# Side-chain changes in a minibinder against a GH18 domain-containing protein

The target was a GH18 domain-containing protein from rosids.

Target sequence: MEFRSALSRTLFLLFIYTTNAANTKLFHEYIGAESDTIQLSDVPVNPEVEFHFILAFAIDYVSEDNPSPTSGKFNVFWETNHLIPSDIASFKQKHPKVKFAVSLGGDSIGRCKAFFDPKSTNSWVQNAISSLTGMIKEYHLNRIDIDYEHFKASPSVFADCIGAASNKAQEKQGNLICINSSV

Starting minibinder sequence: MKVRYSTEEAPRRLAAYRADPRLVVNPITTDAGDEIYFVASRDPERPDRPGRLLEIIVRAVDGTYPYVEL

A model of the two together, with the target as the first chain:
């Protein structure tokens, strides 16, 4: 936590959430949104707290160089050289209270805003379940955070997409979708 | 099923949900200023864990509440 010096200007907000209990120590750390050299082994983890790493970001866009929406086919846009699946698995084995989430959306993709821009509700939901299920398995994730900031679809379309994906995920995987925001 | 809330009912429901320790309300704001409230169950012993999504309340920028049900 306190070892956050030397991070670049686009890295990062450390969130501390206490959602109901003054004595619950929950820490959130966004990682991977910047091309830097921070490794999981560099993060001091107190074994007495539940610490959440939030991998930032997975975005339903083709690439940073030619950003184009995919209607729910999520790709990984964090620094994969330092956040590989086997390191996450090993870290969780060594630190049983650590959890990992992926954050969907964020502000930008390459030189463009990252929009929630589905082609249709059906395509977004089918693609999101498919791509995110694979990502959860590959990266050993515990939850998914929704962090879209920009929208080309109505709030009702967004709600329909999230609701439908959440219902289908709950039928197969239990409660895997968590919408994380400030209280 | 989609149910439209009145401008009086929706704020009252949100206040009640925010006061309930077994619920959490997570807002998202769009570029246009719409607000989308995701109401989920919460285990008070594990408040950081995902719960079941129960209700989505949309507050449109015009002040109406076109509710969307799951």
């Amino acid at each position: 936590m306190e070892f956050r010096s030397a991070l670049s200007r686009t890295l990062f907000l450390l969130f501390i959430y206490t959602t109901n209990a003054a004595n619950t120590k929950l820490f959130h750390e966004y990682i991977g949104a910047e091309s830097d050299t921070i490794q999981l082994s560099d993060v001091p983890v107190n074994p007495e707290v539940e610490f959440h790493f939030i991998l930032a970001f997975a975005i339903d866009y083709v690439s940073e160089d030619n950003p184009s929406p995919t209607s729910g086919k999520f790709n990984v846009f964090w620094e994969t050289n330092h956040l590989i699946p086997s390191d996450i698995a090993s870290f969780k084995q060594k630190h049983p209270k650590v959890k990992f989430a992926v954050s969907l959306g964020g502000d930008s993709i390459g030189r463009c805003k990252a929009f929630f821009d589905p082609k249709s509700t059906n395509s977004w939901v089918q693609n999101a379940i498919s791509s995110l299920t694979g990502m959860i398995k590959e990266y050993h994730l515990n939850r998914i955070d929704i962090d879209y900031e920009h929208f080309k679809a109505s709030p009702s379309v967004f709600a329909d997409c999230i609701g439908a994906a959440s219902n289908k995920a709950q039928e197969k995987q239990g409660n895997l979708i968590c919408i994380n925001s400030s209280v | 099923m989609k149910v439209r809330y009145s401008t009086e009912e929706a704020p009252r429901r949100l206040a009640a949900y925010r006061a309930d320790p077994r619920l959490v309300v997570n807002p998202i704001t769009t570029d246009a200023g719409d607000e989308i409230y995701f109401v989920a169950s919460r285990d008070p012993e594990r408040p950081d864990r995902p719960g079941r999504l129960l209700e989505i309340i949309v507050r449109a920028v015009d002040g109406t509440y076109p509710y969307v049900e799951l």

All structures and effects on binding described here were computed predictions, and none was measured.

Trial 1. The Ile28→Tyr, Phe38→Gly and Pro50→Ala substitutions reduced predicted affinity relative to the parent, the best design so far, here the starting sequence. In the parent, Ile28 on the binder's first strand packed against target Phe151 and Ile179, Phe38 on the second against target Phe158, Ile162 and Ile179, and loop residue Pro50 against target Arg143. The variant could not be placed reliably. Lost hydrophobic packing was a plausible cause, though no change was isolated.

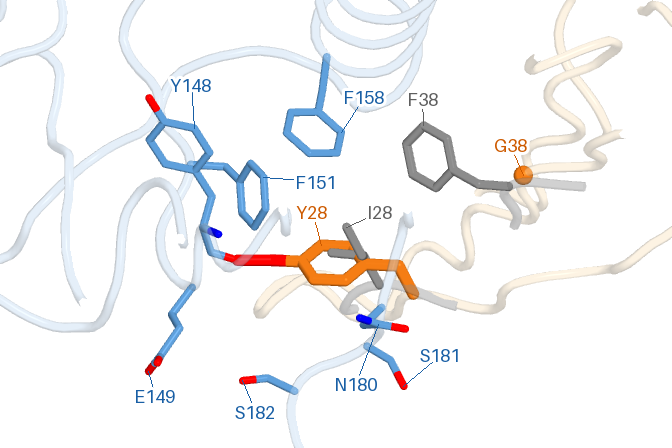
Ile28→Tyr and Phe38→Gly near target Phe151, Phe158 and Asn180, with old side chains in gray, new ones in orange and target residues in blue. The close-ups each come from a single predicted structure, whose polar contacts are dashed; the discussion ignores those that don't recur across predictions.

Trial 2. For the Ile56→Phe variant, binding was expected to be weaker than the parent's. Ile56, on the binder's third strand, had rested on Ala159 in a target helix. The variant's position was uncertain, and a rigid aromatic ring may have been too bulky for that spot.

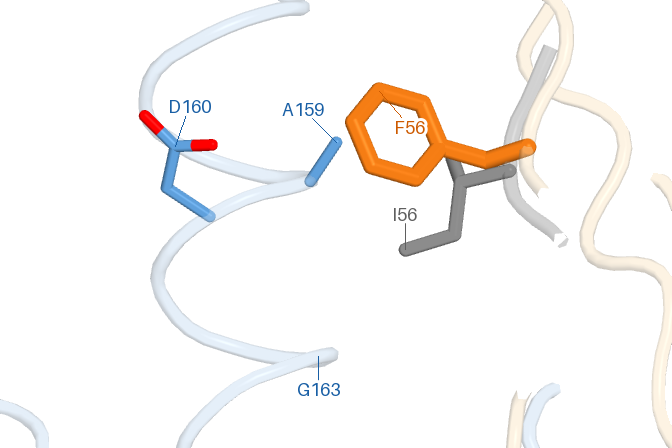
Ile56→Phe beside target Ala159, Asp160 and Gly163.

Trial 3. Introducing Asp34→Glu brought a decline in predicted binding. Asp34, on the second strand, had lain against target Pro155, and the variant had no dependable binding mode. Because the charge was unchanged, the longer, more flexible side chain was the likelier problem.

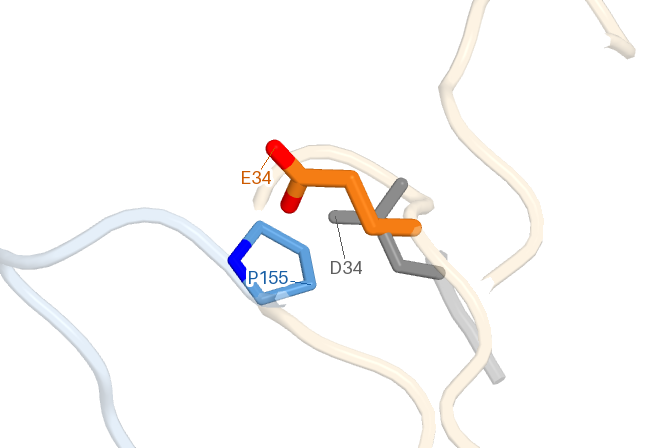
Asp34→Glu beside target Pro155.

Trial 4. Lys2→Arg, Gly51→Ala and Arg52→Phe together counted as a loss for predicted binding. Among these binder loop residues, Lys2 had made no lasting contact, Gly51 had grazed target Gln170, Asn175 and Ile177, and Arg52 had hydrogen-bonded to target Gln170. A phenylalanine side chain cannot form that bond, but the variant's placement was unresolved and the cause could not be assigned.

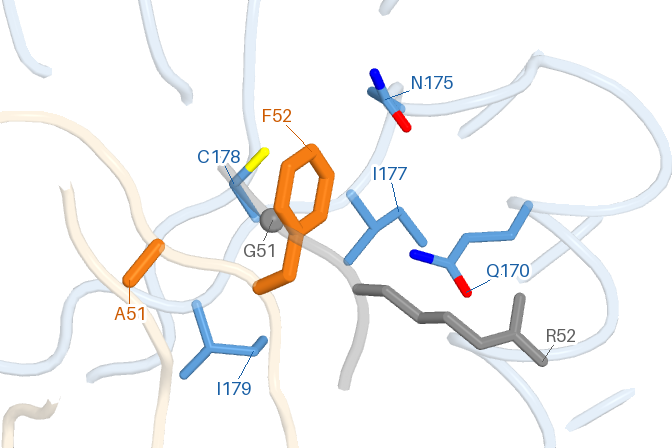
Arg52→Phe and Gly51→Ala near target Gln170, Asn175 and Ile177.

Trial 5. The Leu53→Asn substitution lowered predicted affinity. Leu53, in a binder loop, had only brushed target Gly163, Ser166 and Gln170, and no reliable complex emerged with asparagine. Such light contacts did not explain the result, although the leucine may have supported the binder's own fold.

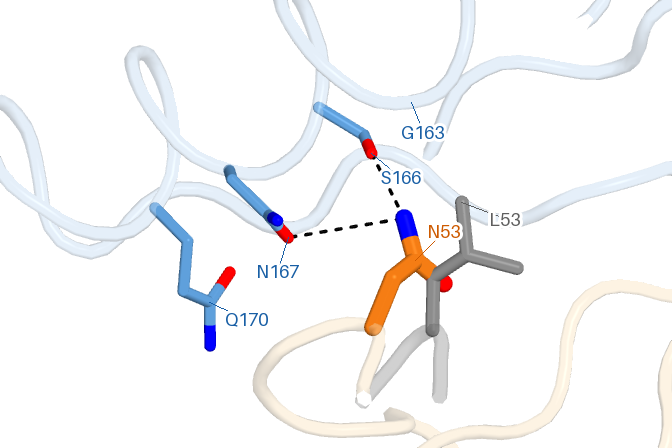
Leu53→Asn near target Gly163, Ser166, Asn167 and Gln170.

Trial 6. With Asp31→Asn, Pro44→Gly and Ile56→Asp, weaker binding than the parent's was expected. In the binder's loops, Asp31 had packed against and hydrogen-bonded to target His150, while Pro44 had no regular contact. The variant could not be positioned with confidence. A charge facing nonpolar target Ala159 from position 56 was one possible cause, and a loop loosened by glycine was another.

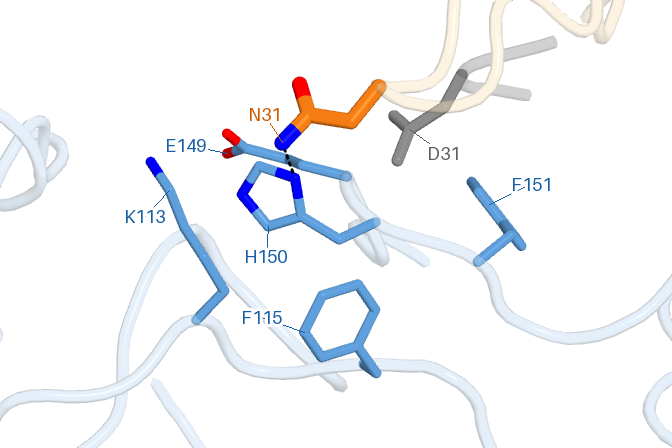
Asp31→Asn near target Lys113, Glu149, His150 and Phe151.

Trial 7. Introducing Phe38→Ser led to a fall in predicted binding. The change replaced the second-strand ring that had covered target Phe158, Ile162 and Ile179 with a small polar group, and the variant found no convincing position. As with glycine in trial 1, the result suggested that this hydrophobic patch needed a large nonpolar partner.

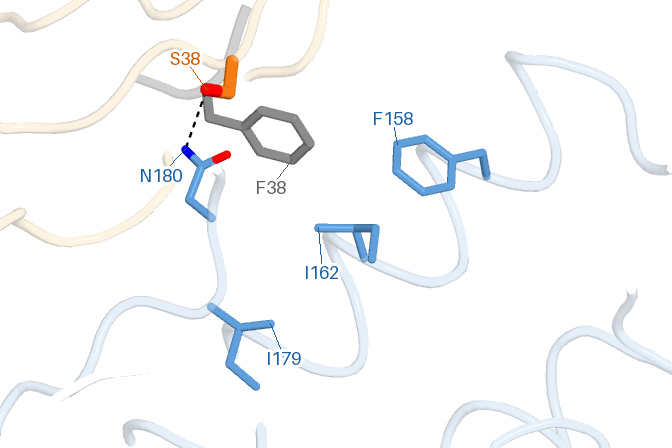
Phe38→Ser beside target Phe158, Ile162 and Ile179.

Trial 8. Asp31→Asn, Asp48→Lys and Gly51→His amounted to a setback for predicted binding. Binder loop residue Asp48 had sat near the like-charged target Glu50, so lysine could in principle have turned repulsion into attraction. However, the set also altered the partner of target His150 and put a ring where the flexible Gly51 had been. The uncertain complex left these effects unseparated.

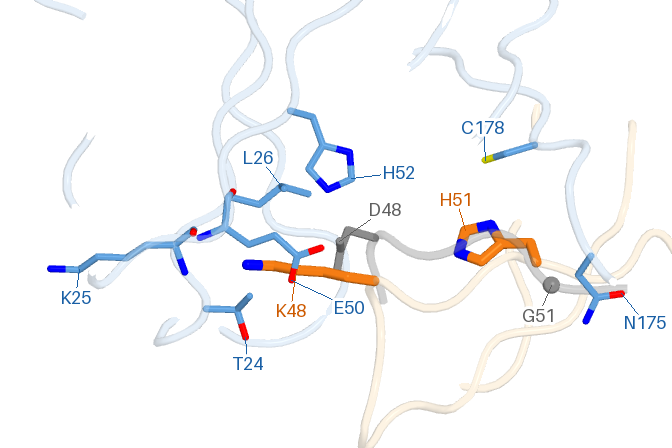
Asp48→Lys and Gly51→His, with the variant laid onto the parent's pose, near target Leu26, Glu50, His52 and Asn175.

Trial 9. The Lys2→Arg, Pro27→Val and Ala40→Glu substitutions enhanced predicted affinity. None of these positions held a steady target contact before or after, and binder Arg49 lost its salt bridge to target Glu50, so the contacts did not explain the gain. Valine favors strands far more than proline does and may have steadied the first strand, but its effect was not separated from those of Arg2 in its loop or Glu40 on the second strand. All three were carried forward into the new parent.

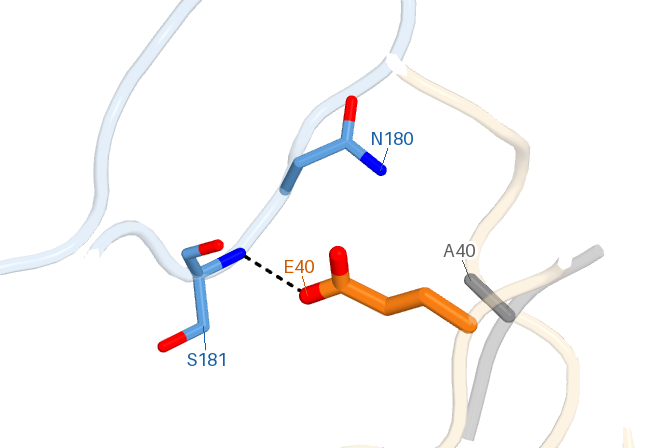
Ala40→Glu near target Asn180 and Ser181.

Trial 10. For the Arg46→His variant, binding was expected to fall below the parent's. Neither side chain at this loop position touched the target consistently, yet the binder shifted. Binder Asn26 and Glu40 gained hydrogen bonds to target Ser181, the Arg49 salt bridge returned, and Asp48 left the vicinity of target Glu50, while binder Asp31 stopped packing on target His150. The added polar contacts evidently did not make the shifted arrangement a better one.

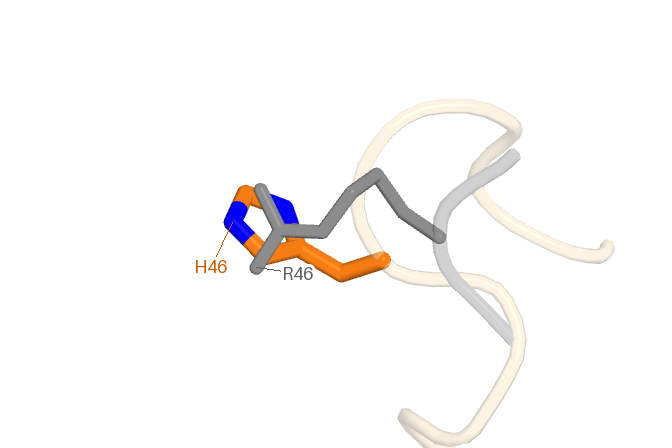
Arg46→His, with no target residue close enough to be drawn.

Trial 11. Introducing Glu40→Lys, Asp48→Ala and Arg49→Asn produced a large decline in predicted binding. In the parent, binder Glu40 and Arg49 had no persistent contacts, and Asp48 lay near target Glu50. Removing that like-charge pairing did not rescue the variant, which could not be placed reliably. The charge reversal on the second strand may have contributed, but it was not tested alone.

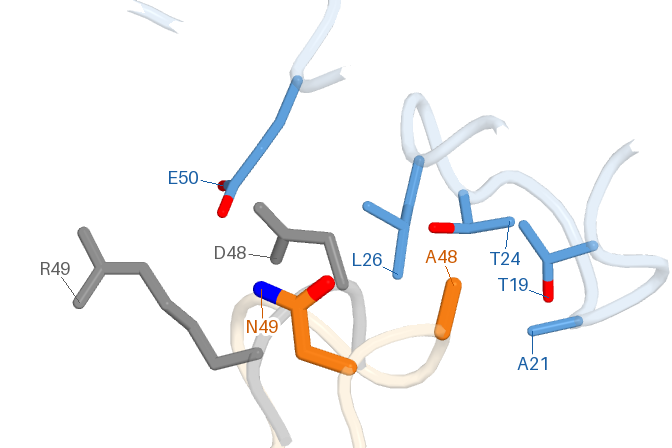
Asp48→Ala and Arg49→Asn, with the variant laid onto the parent's pose, near target Thr24, Leu26 and Glu50.

Trial 12. Glu40→Leu rated as a loss for predicted binding. Neither residue made a steady target contact from the second strand, so the contacts offered no explanation. Together with trial 11, the result was consistent with a preference for glutamate over nonpolar or positive side chains here.

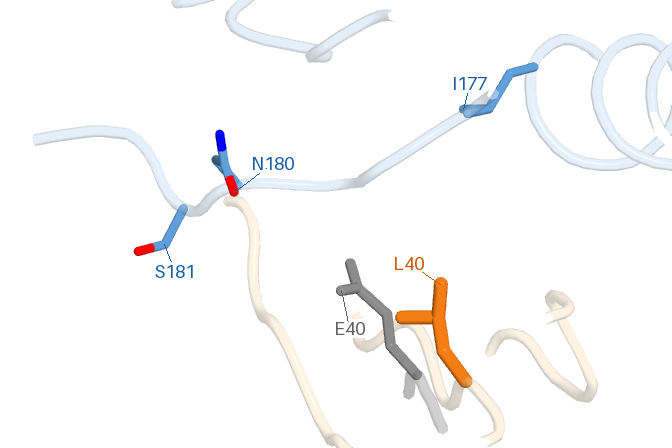
Glu40→Leu near target Ile177, Asn180 and Ser181.

Trial 13. The Pro66→Leu substitution reduced predicted affinity. Unlike the proline, the leucine in this binder loop packed against target Ser156. Binder Asp48 and Pro50 also reached target Leu26, and the Arg49 salt bridge replaced the like-charge pairing at target Glu50, but binder Asp31 again lost its packing on target His150. That loss, or the loss of proline's rigidity, may have outweighed the new contacts.

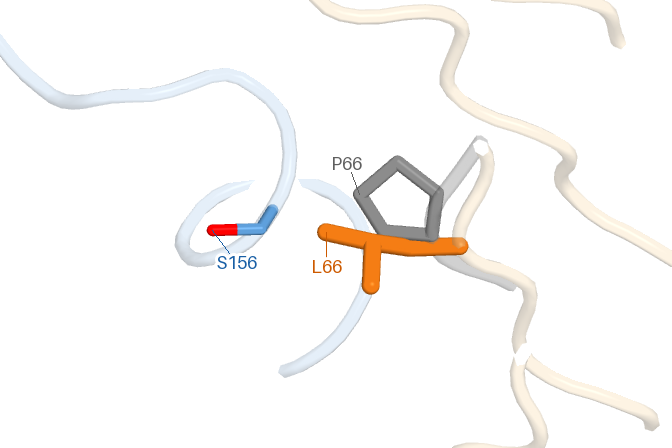
Pro66→Leu beside target Ser156.

Trial 14. The Gly51→Ser variant was expected to bind more weakly than the parent. Glycine had skimmed target Cys178, whereas serine skimmed target Ile177 and Ile179, and binder Phe38 gained packing on target Asn180. Alanine and histidine at position 51 had also appeared in poorer variants, so this loop may have needed glycine's backbone freedom.

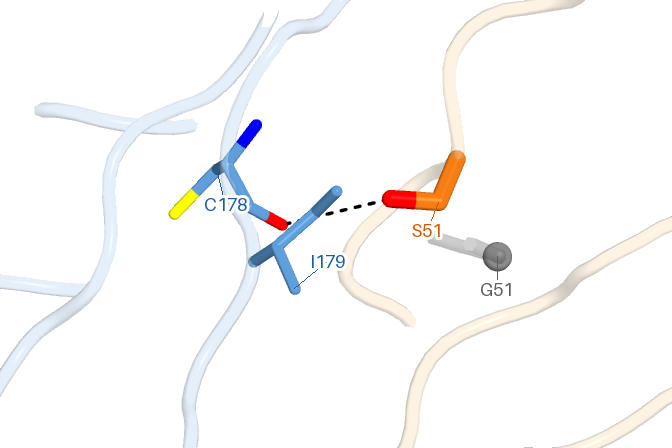
Gly51→Ser near target Cys178 and Ile179.

Trial 15. Introducing Asn26→Asp, Asp31→Glu and Arg49→Leu gave a decline in predicted binding. On the first strand, Asp26 packed against target Val183, where the parent's asparagine had no stable contact. Binder Glu31 lost the hydrogen bond and packing with target His150, and Leu49 only grazed target Glu50. A charge beside a nonpolar valine and the lost histidine contacts were both candidate causes.

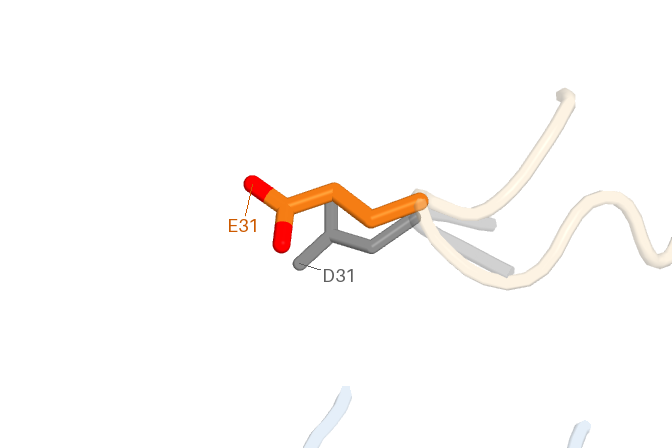
Asp31→Glu, with the parent laid onto the new pose and no target residue close enough to be drawn.

Trial 16. Asp31→Glu, Arg49→Leu and Ala60→Asn together counted as a win for predicted binding. Binder Glu31 gave up the hydrogen bond and merely brushed target Lys113 and His150, so that bond appeared dispensable. Leu49 packed against target Glu50, which the arginine had not held steadily, and loop residue Asn60 came into light contact with target Pro155 and Ser156. The contrast with trial 15 pointed to keeping Asn26, adding Asn60, or both. All three changes were carried forward.

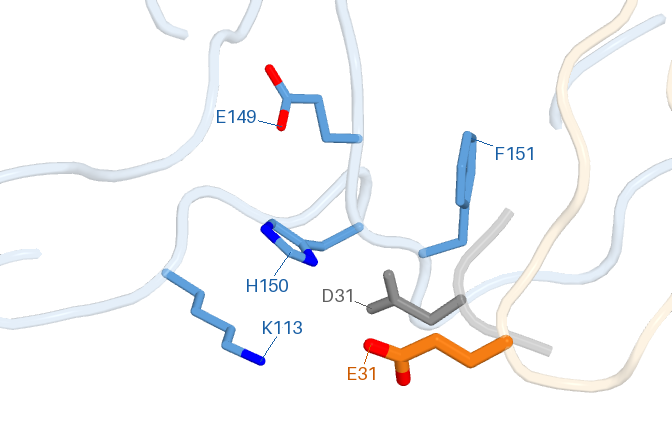
Asp31→Glu near target Lys113, Glu149, His150 and Phe151.

Trial 17. The Val3→Pro substitution raised predicted affinity and was carried forward. Neither residue, in the binder's N-terminal loop, made regular contact with the target. Proline may have stiffened that segment, but the interface gave no direct explanation.

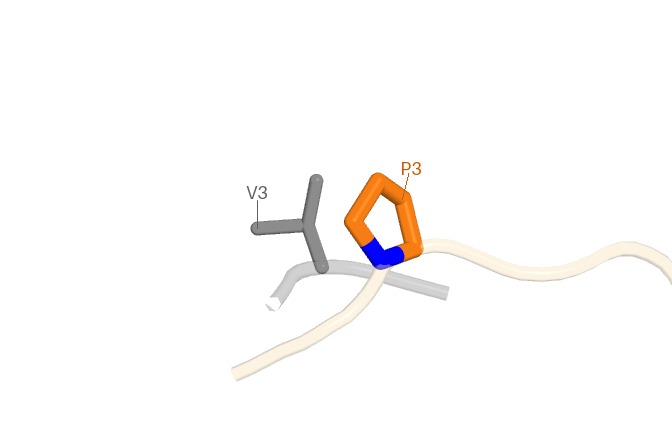
Val3→Pro, with no target residue close enough to be drawn.

Trial 18. With Asn26→Asp, Arg46→His and Glu55→Asp, binding was expected to be far weaker than the parent's. The binder shifted, and its residue 26 moved from target Val183 to Ser181. His46 packed against and hydrogen-bonded to target Glu50, which arginine had only grazed, while position 55 on the third strand still made no steady contact. Binder Ile36 lost target Phe151, and both the Phe38 packing and the Glu40 hydrogen bond to the target backbone moved from Ser181 to Ile179. This slip along the target strand probably cost more than the new bond supplied, though no single change could be blamed.

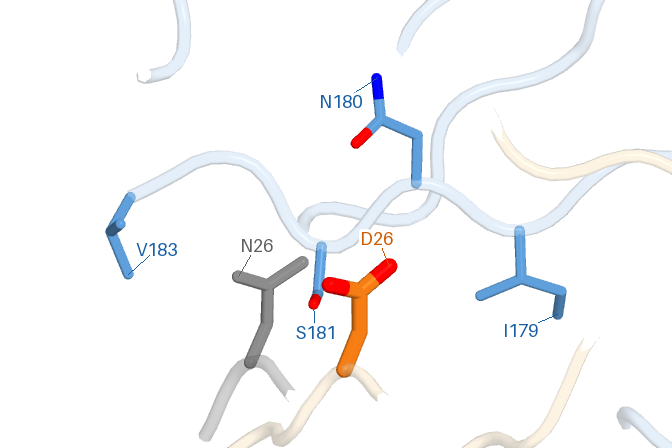
Asn26→Asp near target Ile179, Asn180, Ser181 and Val183.

The best design came from trial 17 and carried Lys2→Arg, Val3→Pro, Pro27→Val, Asp31→Glu, Ala40→Glu, Arg49→Leu and Ala60→Asn. It was predicted to bind far better than the starting design, with a confidently modelled interface.

Final sequence: MRPRYSTEEAPRRLAAYRADPRLVVNVITTEAGDEIYFVESRDPERPDLPGRLLEIIVRNVDGTYPYVEL

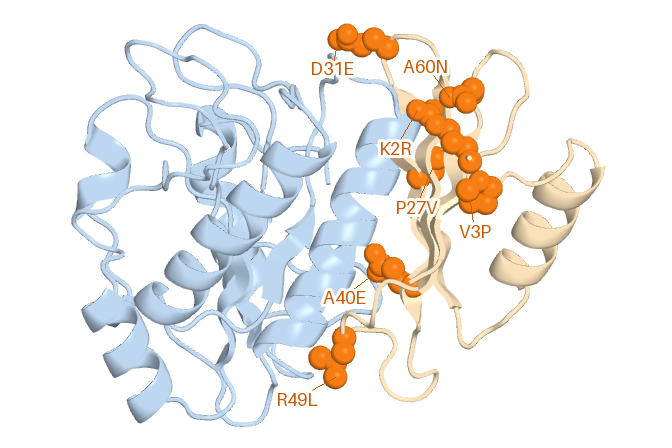
The whole final complex, with the target in pale blue, the binder in pale orange and side chains that differ from the start as orange spheres.

Overall, the predictions favored a largely nonpolar sheet laid against target Phe151 and the helix beginning at Pro155. Binder Ile28, Thr30 and Ile36 covered target Phe151, while Asp34, Ile36 and Val58 met target Pro155. Binder Ile36 and Phe38 covered target Phe158, Ile56 and Val68 met target Ala159, and Ile56 and Leu70 reached target Ile162 and Gly163, respectively. The preferred side chains were a large hydrophobic one at 38, an aliphatic one at 56 and the shorter acid at 34.

At the edges, the predictions favored neutral Asn26 against target Val183, and Glu40 packed on target Asn180 and Ser181 with a hydrogen bond to the Ser181 backbone. Binder Leu49 lay against target Glu50, and binder Pro50 against target His52 and Arg143, with no need for a salt bridge. Pro3 was favored away from the interface, as was the set containing Val27.

The predictions argued against shrinking binder Phe38, enlarging Ile56 or Asp34, and replacing Glu40, Arg46, Gly51, Leu53 or Pro66 with the residues tried. Aspartate at 26 was also disfavored, though it was tested only in combinations. Extra polar contacts were not favored when they came with a shift in the binder's position.